Point mutations in a minibinder against a RinA family phage transcriptional activator

The target was a phage transcriptional activator of the RinA family from Lactobacillaceae.

Target sequence: MADYKDRILKAYFTGKMALAIKQRAFNVKHGHNTQDDINRGIHAQNTISRQAETQIAVIDGDPYINATREAMEYISEWLEVFDELDQQIIKLRYTGHSWVNIEQRLLISKSAGQRRLNESKTWLVLDNSYLLGIRS

Starting binder sequence: SRYELLIEQIELVLEHVDSEEDREALEELLEEAEALDASGGPDDDESFIRAIREFLKEVMRRILRSRQ

Predicted starting complex, target first:
Amino acid sequence: MADYKDRILKAYFTGKMALAIKQRAFNVKHGHNTQDDINRGIHAQNTISRQAETQIAVIDGDPYINATREAMEYISEWLEVFDELDQQIIKLRYTGHSWVNIEQRLLISKSAGQRRLNESKTWLVLDNSYLLGIRS
Amino acid sequence: SRYELLIEQIELVLEHVDSEEDREALEELLEEAEALDASGGPDDDESFIRAIREFLKEVMRRILRSRQ
């Protein structure tokens, strides 16, 4: 995986971004609740509604979840602009298929497939900051 | 910021646009995005961002289809 676009697209098409959002949301929610001793005291003082509002605000404001959701939506829109052959090249390449397999399935040469994929990647404009699921 | 990334996306499409009508629309949207970026905000105008992304998608389709 040579550049950041390949890393992002692989994470998107293998479902790692969606999974990482779910994992992050769980961790953010439970990390906020790790002060159970304070919560036990607050439970006696009846301030639970303030804590619920704080938890919602922390999740809604999480820059990692928000950036990753936006990137996923953008990638799905980006994919839709290409013709059927290019879409198939992209999907196969980023779900683990070899170039030999792609050539056989789509009846194209490796050089033609690489050229089409590289052209498609030039239209992808993303920032890799805050993106979840792109590390292996 | 989201507006900085959106500006880059608009500028990329502008480099390739053939239609005068699309160029004028993109230049107008670019000015608006630049104004929002300059207002110093990570303020999130979801309806504006979504509208621009939808328009960019349609312009990109026109460009790519004209090259076939």

All structures and binding effects described here were predicted by computation, and none was measured.

The first design changed S to A at position 47, in helix 3 of the binder, where serine made no consistent contact with the target. The variant showed essentially no change in predicted affinity. Alanine also stayed clear of the target, which probably explains the indifference. The starting binder remained the incumbent.

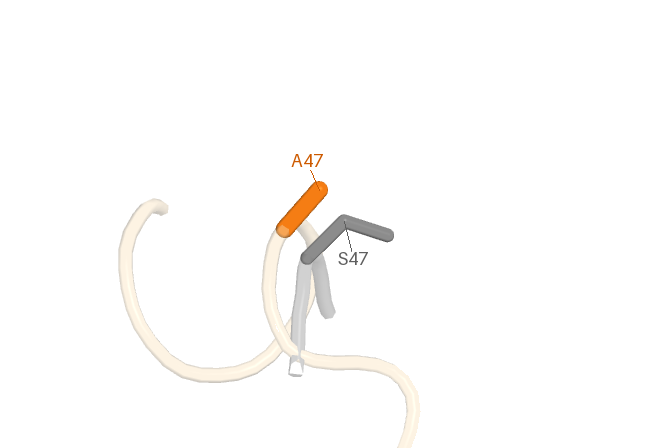
S to A at binder position 47, with the old side chain in gray and the new in orange; target residues, blue in the close-ups, are here too distant to be drawn. The close-ups each come from a single predicted structure, whose polar contacts are dashed; the text goes by what most predictions agree on, which may be fewer bonds.

Design 2 changed I to E at position 63 in helix 3, where isoleucine rested against target W123. This binder was predicted to engage the target less tightly than the incumbent. Glutamate only grazed W123, and binder Q9 and Q68 lost their hydrogen bonds to the target, although binder L12 reached target L124. A carboxylate was probably a poor partner for the largely nonpolar indole ring.

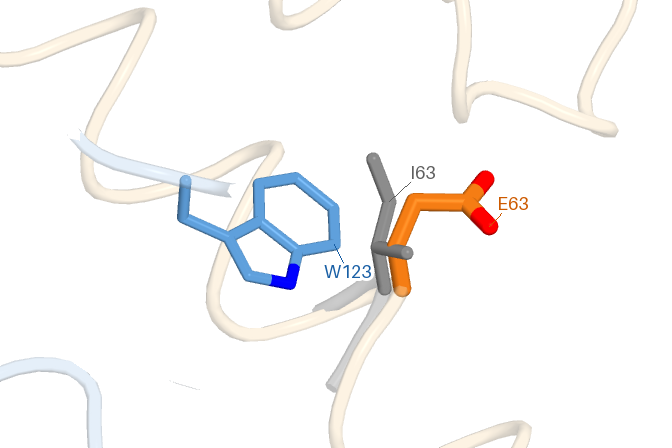
I to E at binder position 63, with target W123.

Design 3 changed L to I at position 64 in helix 3, where leucine touched target V81, F82 and W123. The mutation seemed to help predicted binding and was carried forward. Isoleucine kept the same partners, while neighboring binder R65 gained hydrogen bonds to the backbone of target E80, V81 and F82, and binder L12 lost contact with target V125. Branching closer to the backbone may have seated this end of the helix so that R65 could reach the target.

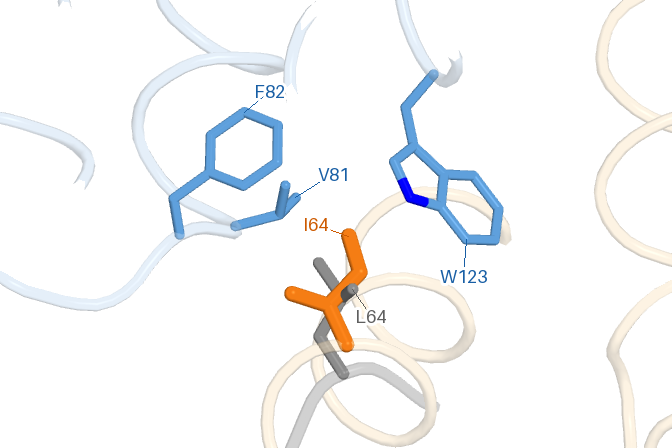
L to I at binder position 64, with target V81, F82 and W123.

Design 4 changed M to P at position 60 in helix 3, where methionine lay against target V81 and W123. The mutation greatly decreased predicted affinity. The binder could not be placed reliably on the target, so no new contacts could be assigned. Proline lacks the amide hydrogen needed for helical hydrogen bonding, and it likely distorted the helix as well as removing methionine's packing.

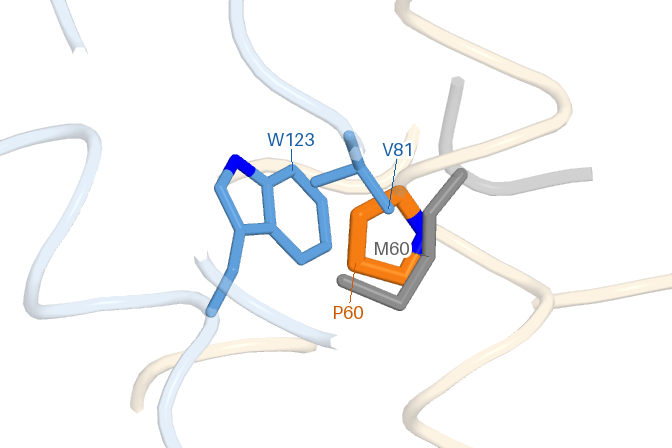
M to P at binder position 60, with target V81 and W123.

Design 5 changed R to L at position 65 in helix 3, where arginine was hydrogen bonded to the backbone of target E80, V81 and F82. Assessed against the target, the variant showed a loss in computed affinity. Leucine found no lasting contact. Backbone carbonyls at the end of a target helix probably suited arginine's donor groups, which a hydrocarbon side chain cannot replace.

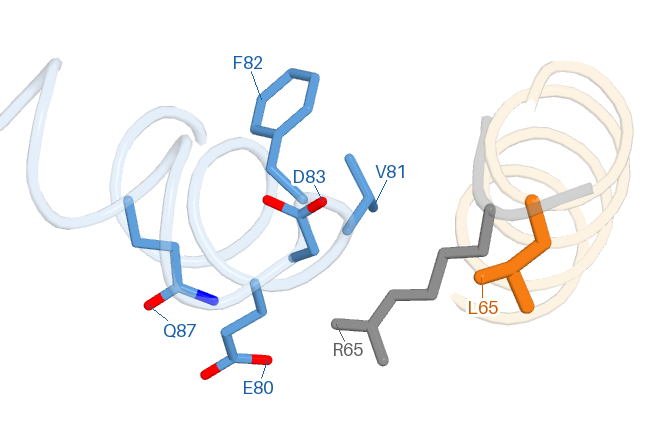
R to L at binder position 65, with target E80, V81, F82, D83 and Q87.

Design 6 changed I to V at position 64, where isoleucine contacted target V81, F82 and W123. The binder bearing valine was predicted to engage the target more tightly than the incumbent, and replaced it. The contacts were unchanged and so did not explain the gain. The progression from leucine through isoleucine to valine suggested that this hydrophobic site preferred a compact, beta-branched side chain.

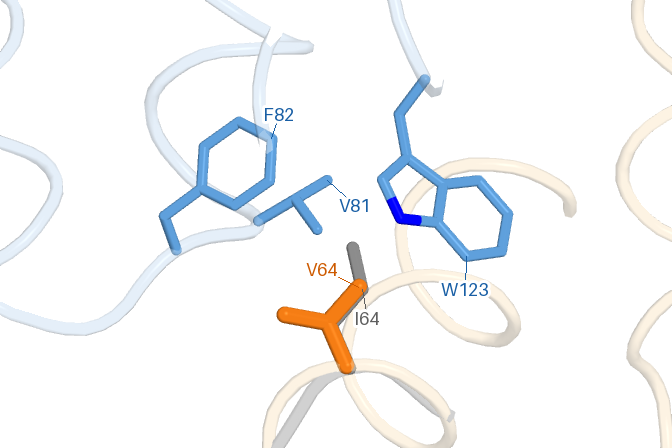
I to V at binder position 64, with target V81, F82 and W123.

Design 7 changed L to Q at position 5 in helix 1, where leucine lay along the target loop residues V125, L126 and D127. The mutation appeared to hurt modelled binding. Glutamine still touched L126 and formed a hydrogen bond to the backbone of D127, but it no longer packed against V125 or D127. The polar bond apparently did not repay the lost nonpolar contact.

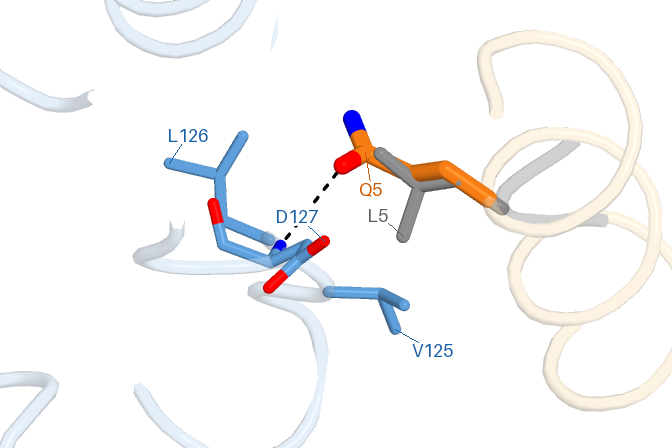
L to Q at binder position 5, with target V125, L126 and D127.

Design 8 changed Q to R at position 9 in helix 1, where glutamine touched target Y74 and V125 and was hydrogen bonded to the V125 backbone. The mutation increased the binder's predicted affinity and was retained alongside V64. Arginine preserved all of these interactions, and binder R53 gained packing against target E77. The added positive charge may have complemented the acidic target surface, although no new salt bridge appeared.

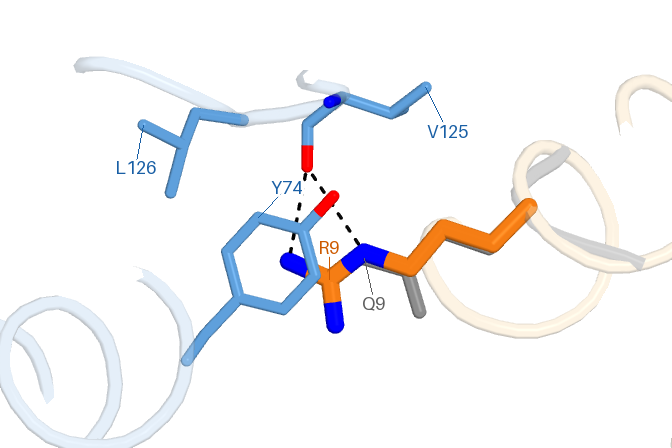
Q to R at binder position 9, with target Y74, V125 and L126.

Design 9 changed M to Y at position 60, replacing the methionine that met target V81 and W123. The variant showed a large loss in predicted affinity. Tyrosine touched the same residues, and binder R53 lost its packing against target E77, a difference that hardly explained so large an effect. A rigid aromatic ring may have fitted poorly in a space that flexible methionine could follow.

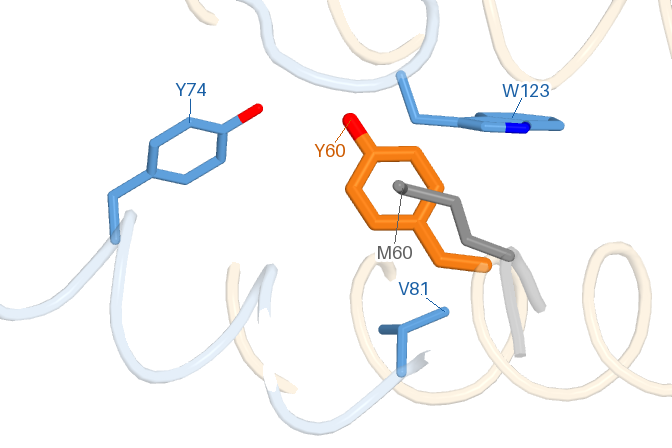
M to Y at binder position 60, with target Y74, V81 and W123.

Design 10 repeated I to E at position 63, now in a binder carrying R9 and V64, with isoleucine still resting on target W123. This binder was expected to hold the target less tightly than the incumbent. Glutamate did pack against W123 this time, suggesting that contact alone was insufficient and that the site favored a nonpolar side chain in both backgrounds.

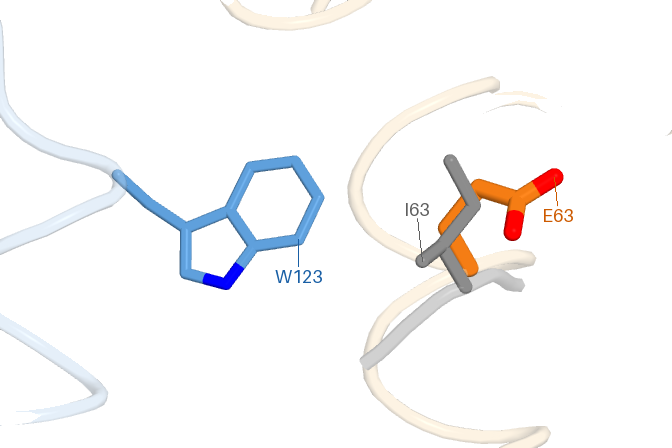
I to E at binder position 63, with target W123.

Design 11 changed L to W at position 5, where leucine contacted target V125, L126 and D127. The mutation seemed to impair predicted binding. Tryptophan packed instead against target E70 and Y74 and formed a hydrogen bond to the V125 backbone. Binder R9 lost its own bond to that backbone, and binder R53 its packing against target E77. The large ring probably could not sit where leucine had, and may have competed with R9.

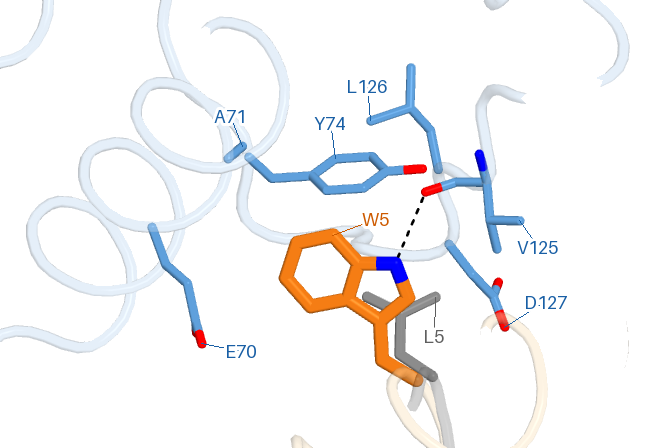
L to W at binder position 5, with target E70, A71, Y74, V125, L126 and D127.

Design 12 changed R to S at position 2 in helix 1, where arginine lay against target E70 and formed a salt bridge with it. The mutation did not appreciably alter computed affinity, and the incumbent was kept. Serine made no persistent contact, but binder R9 formed a salt bridge with E70, binder R53 packed against E70, and binder L12 regained target V125. These adjustments may have compensated for the missing arginine.

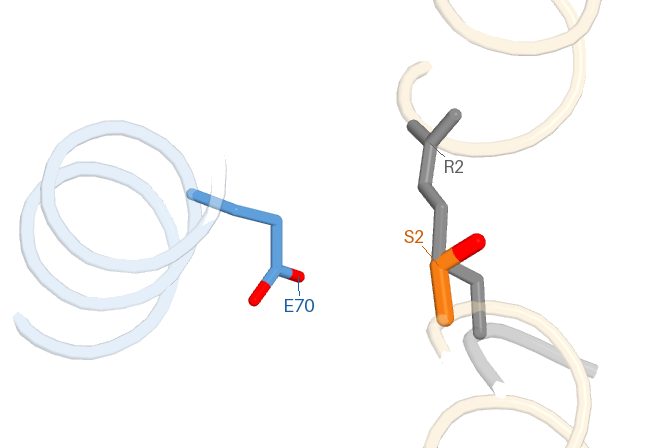
R to S at binder position 2, with target E70.

Design 13 changed L to F at position 12 in helix 1, where leucine touched target W123. The prediction for this variant was a loss in affinity. Phenylalanine contacted target T122 and V125 as well as W123, so the contacts alone did not account for the result. The broader ring may have crowded this part of the interface.

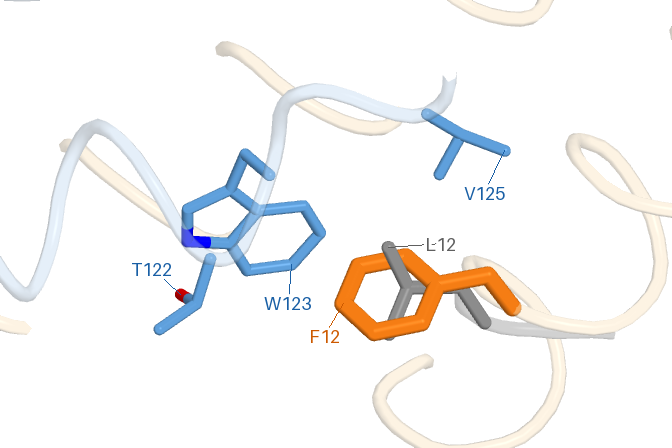
L to F at binder position 12, with target T122, W123 and V125.

Design 14 changed K to N at position 57 in helix 3, where lysine ran alongside target E77 and formed a salt bridge with target E80. The resulting binder was modelled as engaging the target less tightly than the incumbent. Asparagine touched only target V81, and binder R53 no longer packed against E77. A short, neutral side chain probably lacked both the reach and the charge for this acidic stretch.

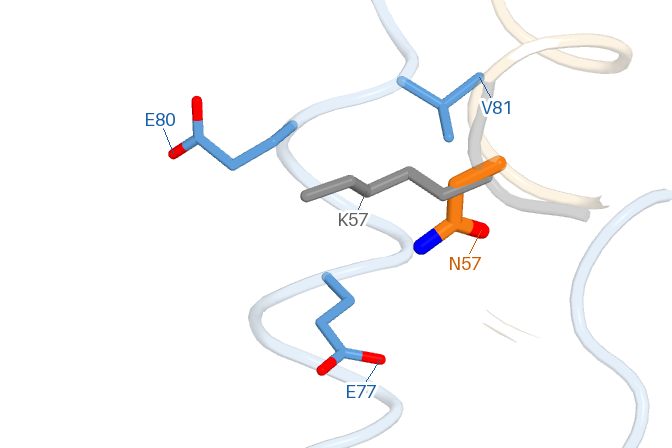
K to N at binder position 57, with target E77, E80 and V81.

Design 15 changed R to Y at position 9, where arginine contacted target Y74 and V125 and donated a hydrogen bond to the V125 backbone. The mutation appeared to weaken predicted binding. Tyrosine retained only Y74. Binder E8 came into contact with V125, while binder R53 lost its packing against target E77. Aromatic contact was apparently no substitute for the backbone bond and positive charge.

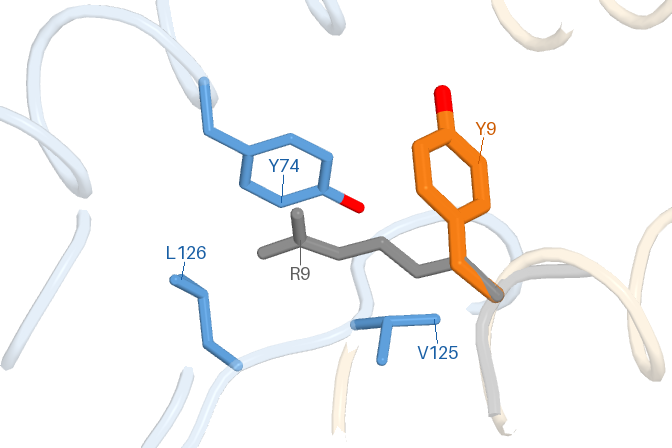
R to Y at binder position 9, with target Y74, V125 and L126.

Design 16 changed V to F at position 13 in helix 1, where valine only brushed target W123. The mutation sharply decreased computed affinity. Phenylalanine packed against W123, as did binder R67, and binder M60 reached target W78. However, binder R65 lost its hydrogen bonds to target E80 and F82, and binder R53 its packing against target E77. The extra bulk may have pushed helix 3 out of its favored position.

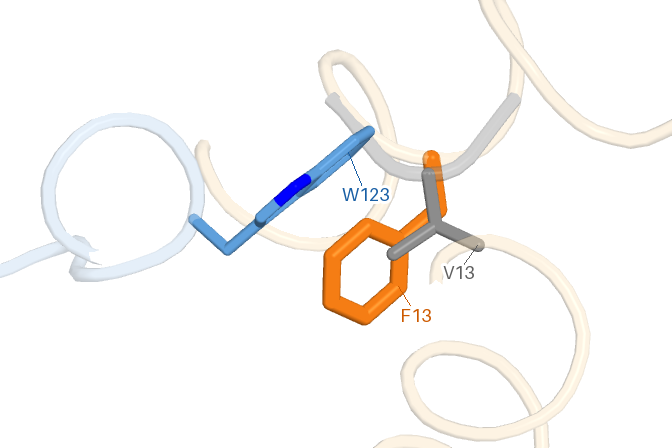
V to F at binder position 13, with target W123.

Design 17 changed L to I at position 5, where leucine rested on target V125, L126 and D127. The variant showed about the same predicted affinity as the incumbent and was not adopted. Isoleucine kept the same loop contacts. Taken with the glutamine and tryptophan results, this suggested that the site suited a medium-sized aliphatic residue, with either branching pattern.

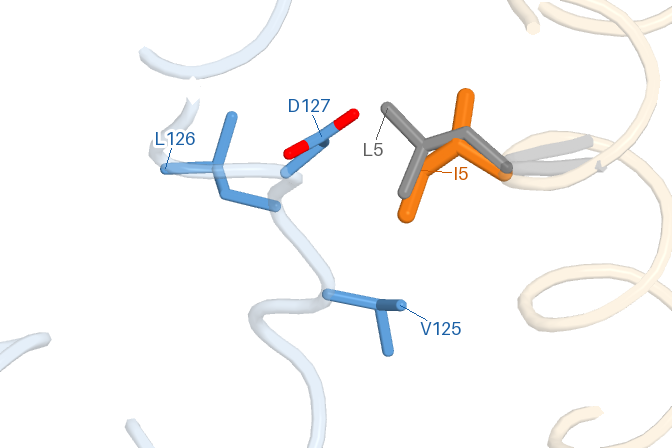
L to I at binder position 5, with target V125, L126 and D127.

Design 18 changed R to L at position 9, replacing the arginine that touched target Y74 and V125 and bonded to the V125 backbone. The binder bearing leucine was predicted to engage the target less tightly than the incumbent. Leucine kept only the packing against V125, and binder R53 ceased to pack against target E77. As with tyrosine, losing the hydrogen bond and the charge was the likely cause.

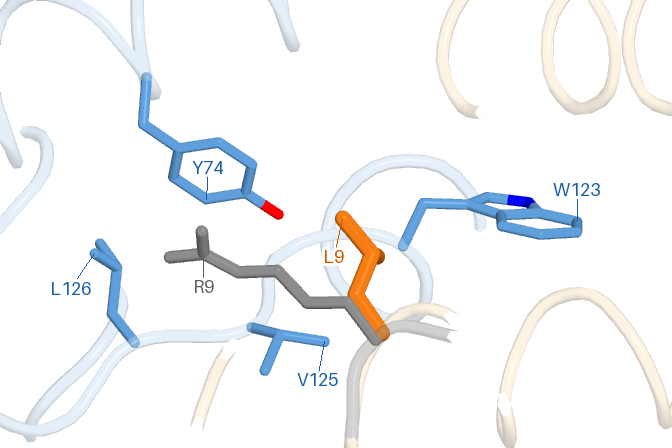
R to L at binder position 9, with target Y74, W123, V125 and L126.

The best binder overall was design 8, which carried Q to R at position 9 and L to V at position 64, the latter reached by way of isoleucine. It was predicted to bind far better than the starting binder, and its interface was modelled with confidence.

Final binder sequence: SRYELLIERIELVLEHVDSEEDREALEELLEEAEALDASGGPDDDESFIRAIREFLKEVMRRIVRSRQ

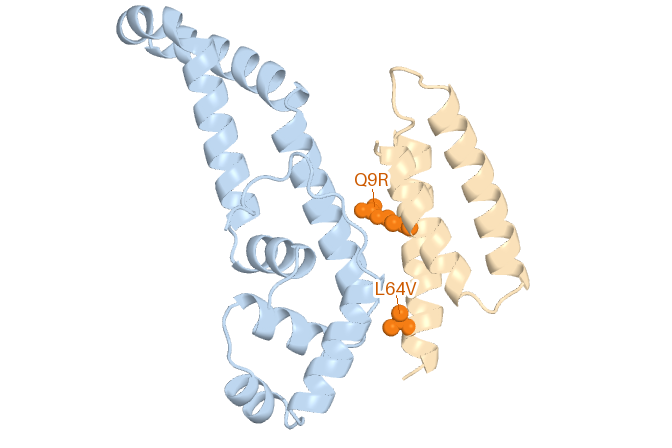
The whole final complex, with the target in pale blue, the binder in pale orange and the side chains that differ from the start as orange spheres.

Overall, the predictions favored a closely fitted, mostly nonpolar surface around target W123, V81 and F82. The binder supplied it through flexible M60, aliphatic L12 and I63, and a small beta-branched residue at position 64. Binder H16 and R61 also touched this patch but were not varied. Against the target loop from V125 to D127, the predictions favored leucine or isoleucine at binder position 5 and a long hydrogen bond donor at position 9, preferably arginine.

Along the acidic target helix, the favored binder presented basic side chains: R53, which was not varied, to target E73 and E77, K57 to target E80, and R65 to the target backbone from E80 to F82. Binder R2 and S47 could each be replaced by a smaller residue with little predicted effect. The predictions argued against proline at binder position 60, the aromatic residues tried at positions 5, 9, 12, 13 and 60, polar replacements at 5 and 63, and removal of the basic side chains at 9, 57 and 65. The heaviest predicted penalties fell at positions 13 and 60, and added contacts did not by themselves make a better design.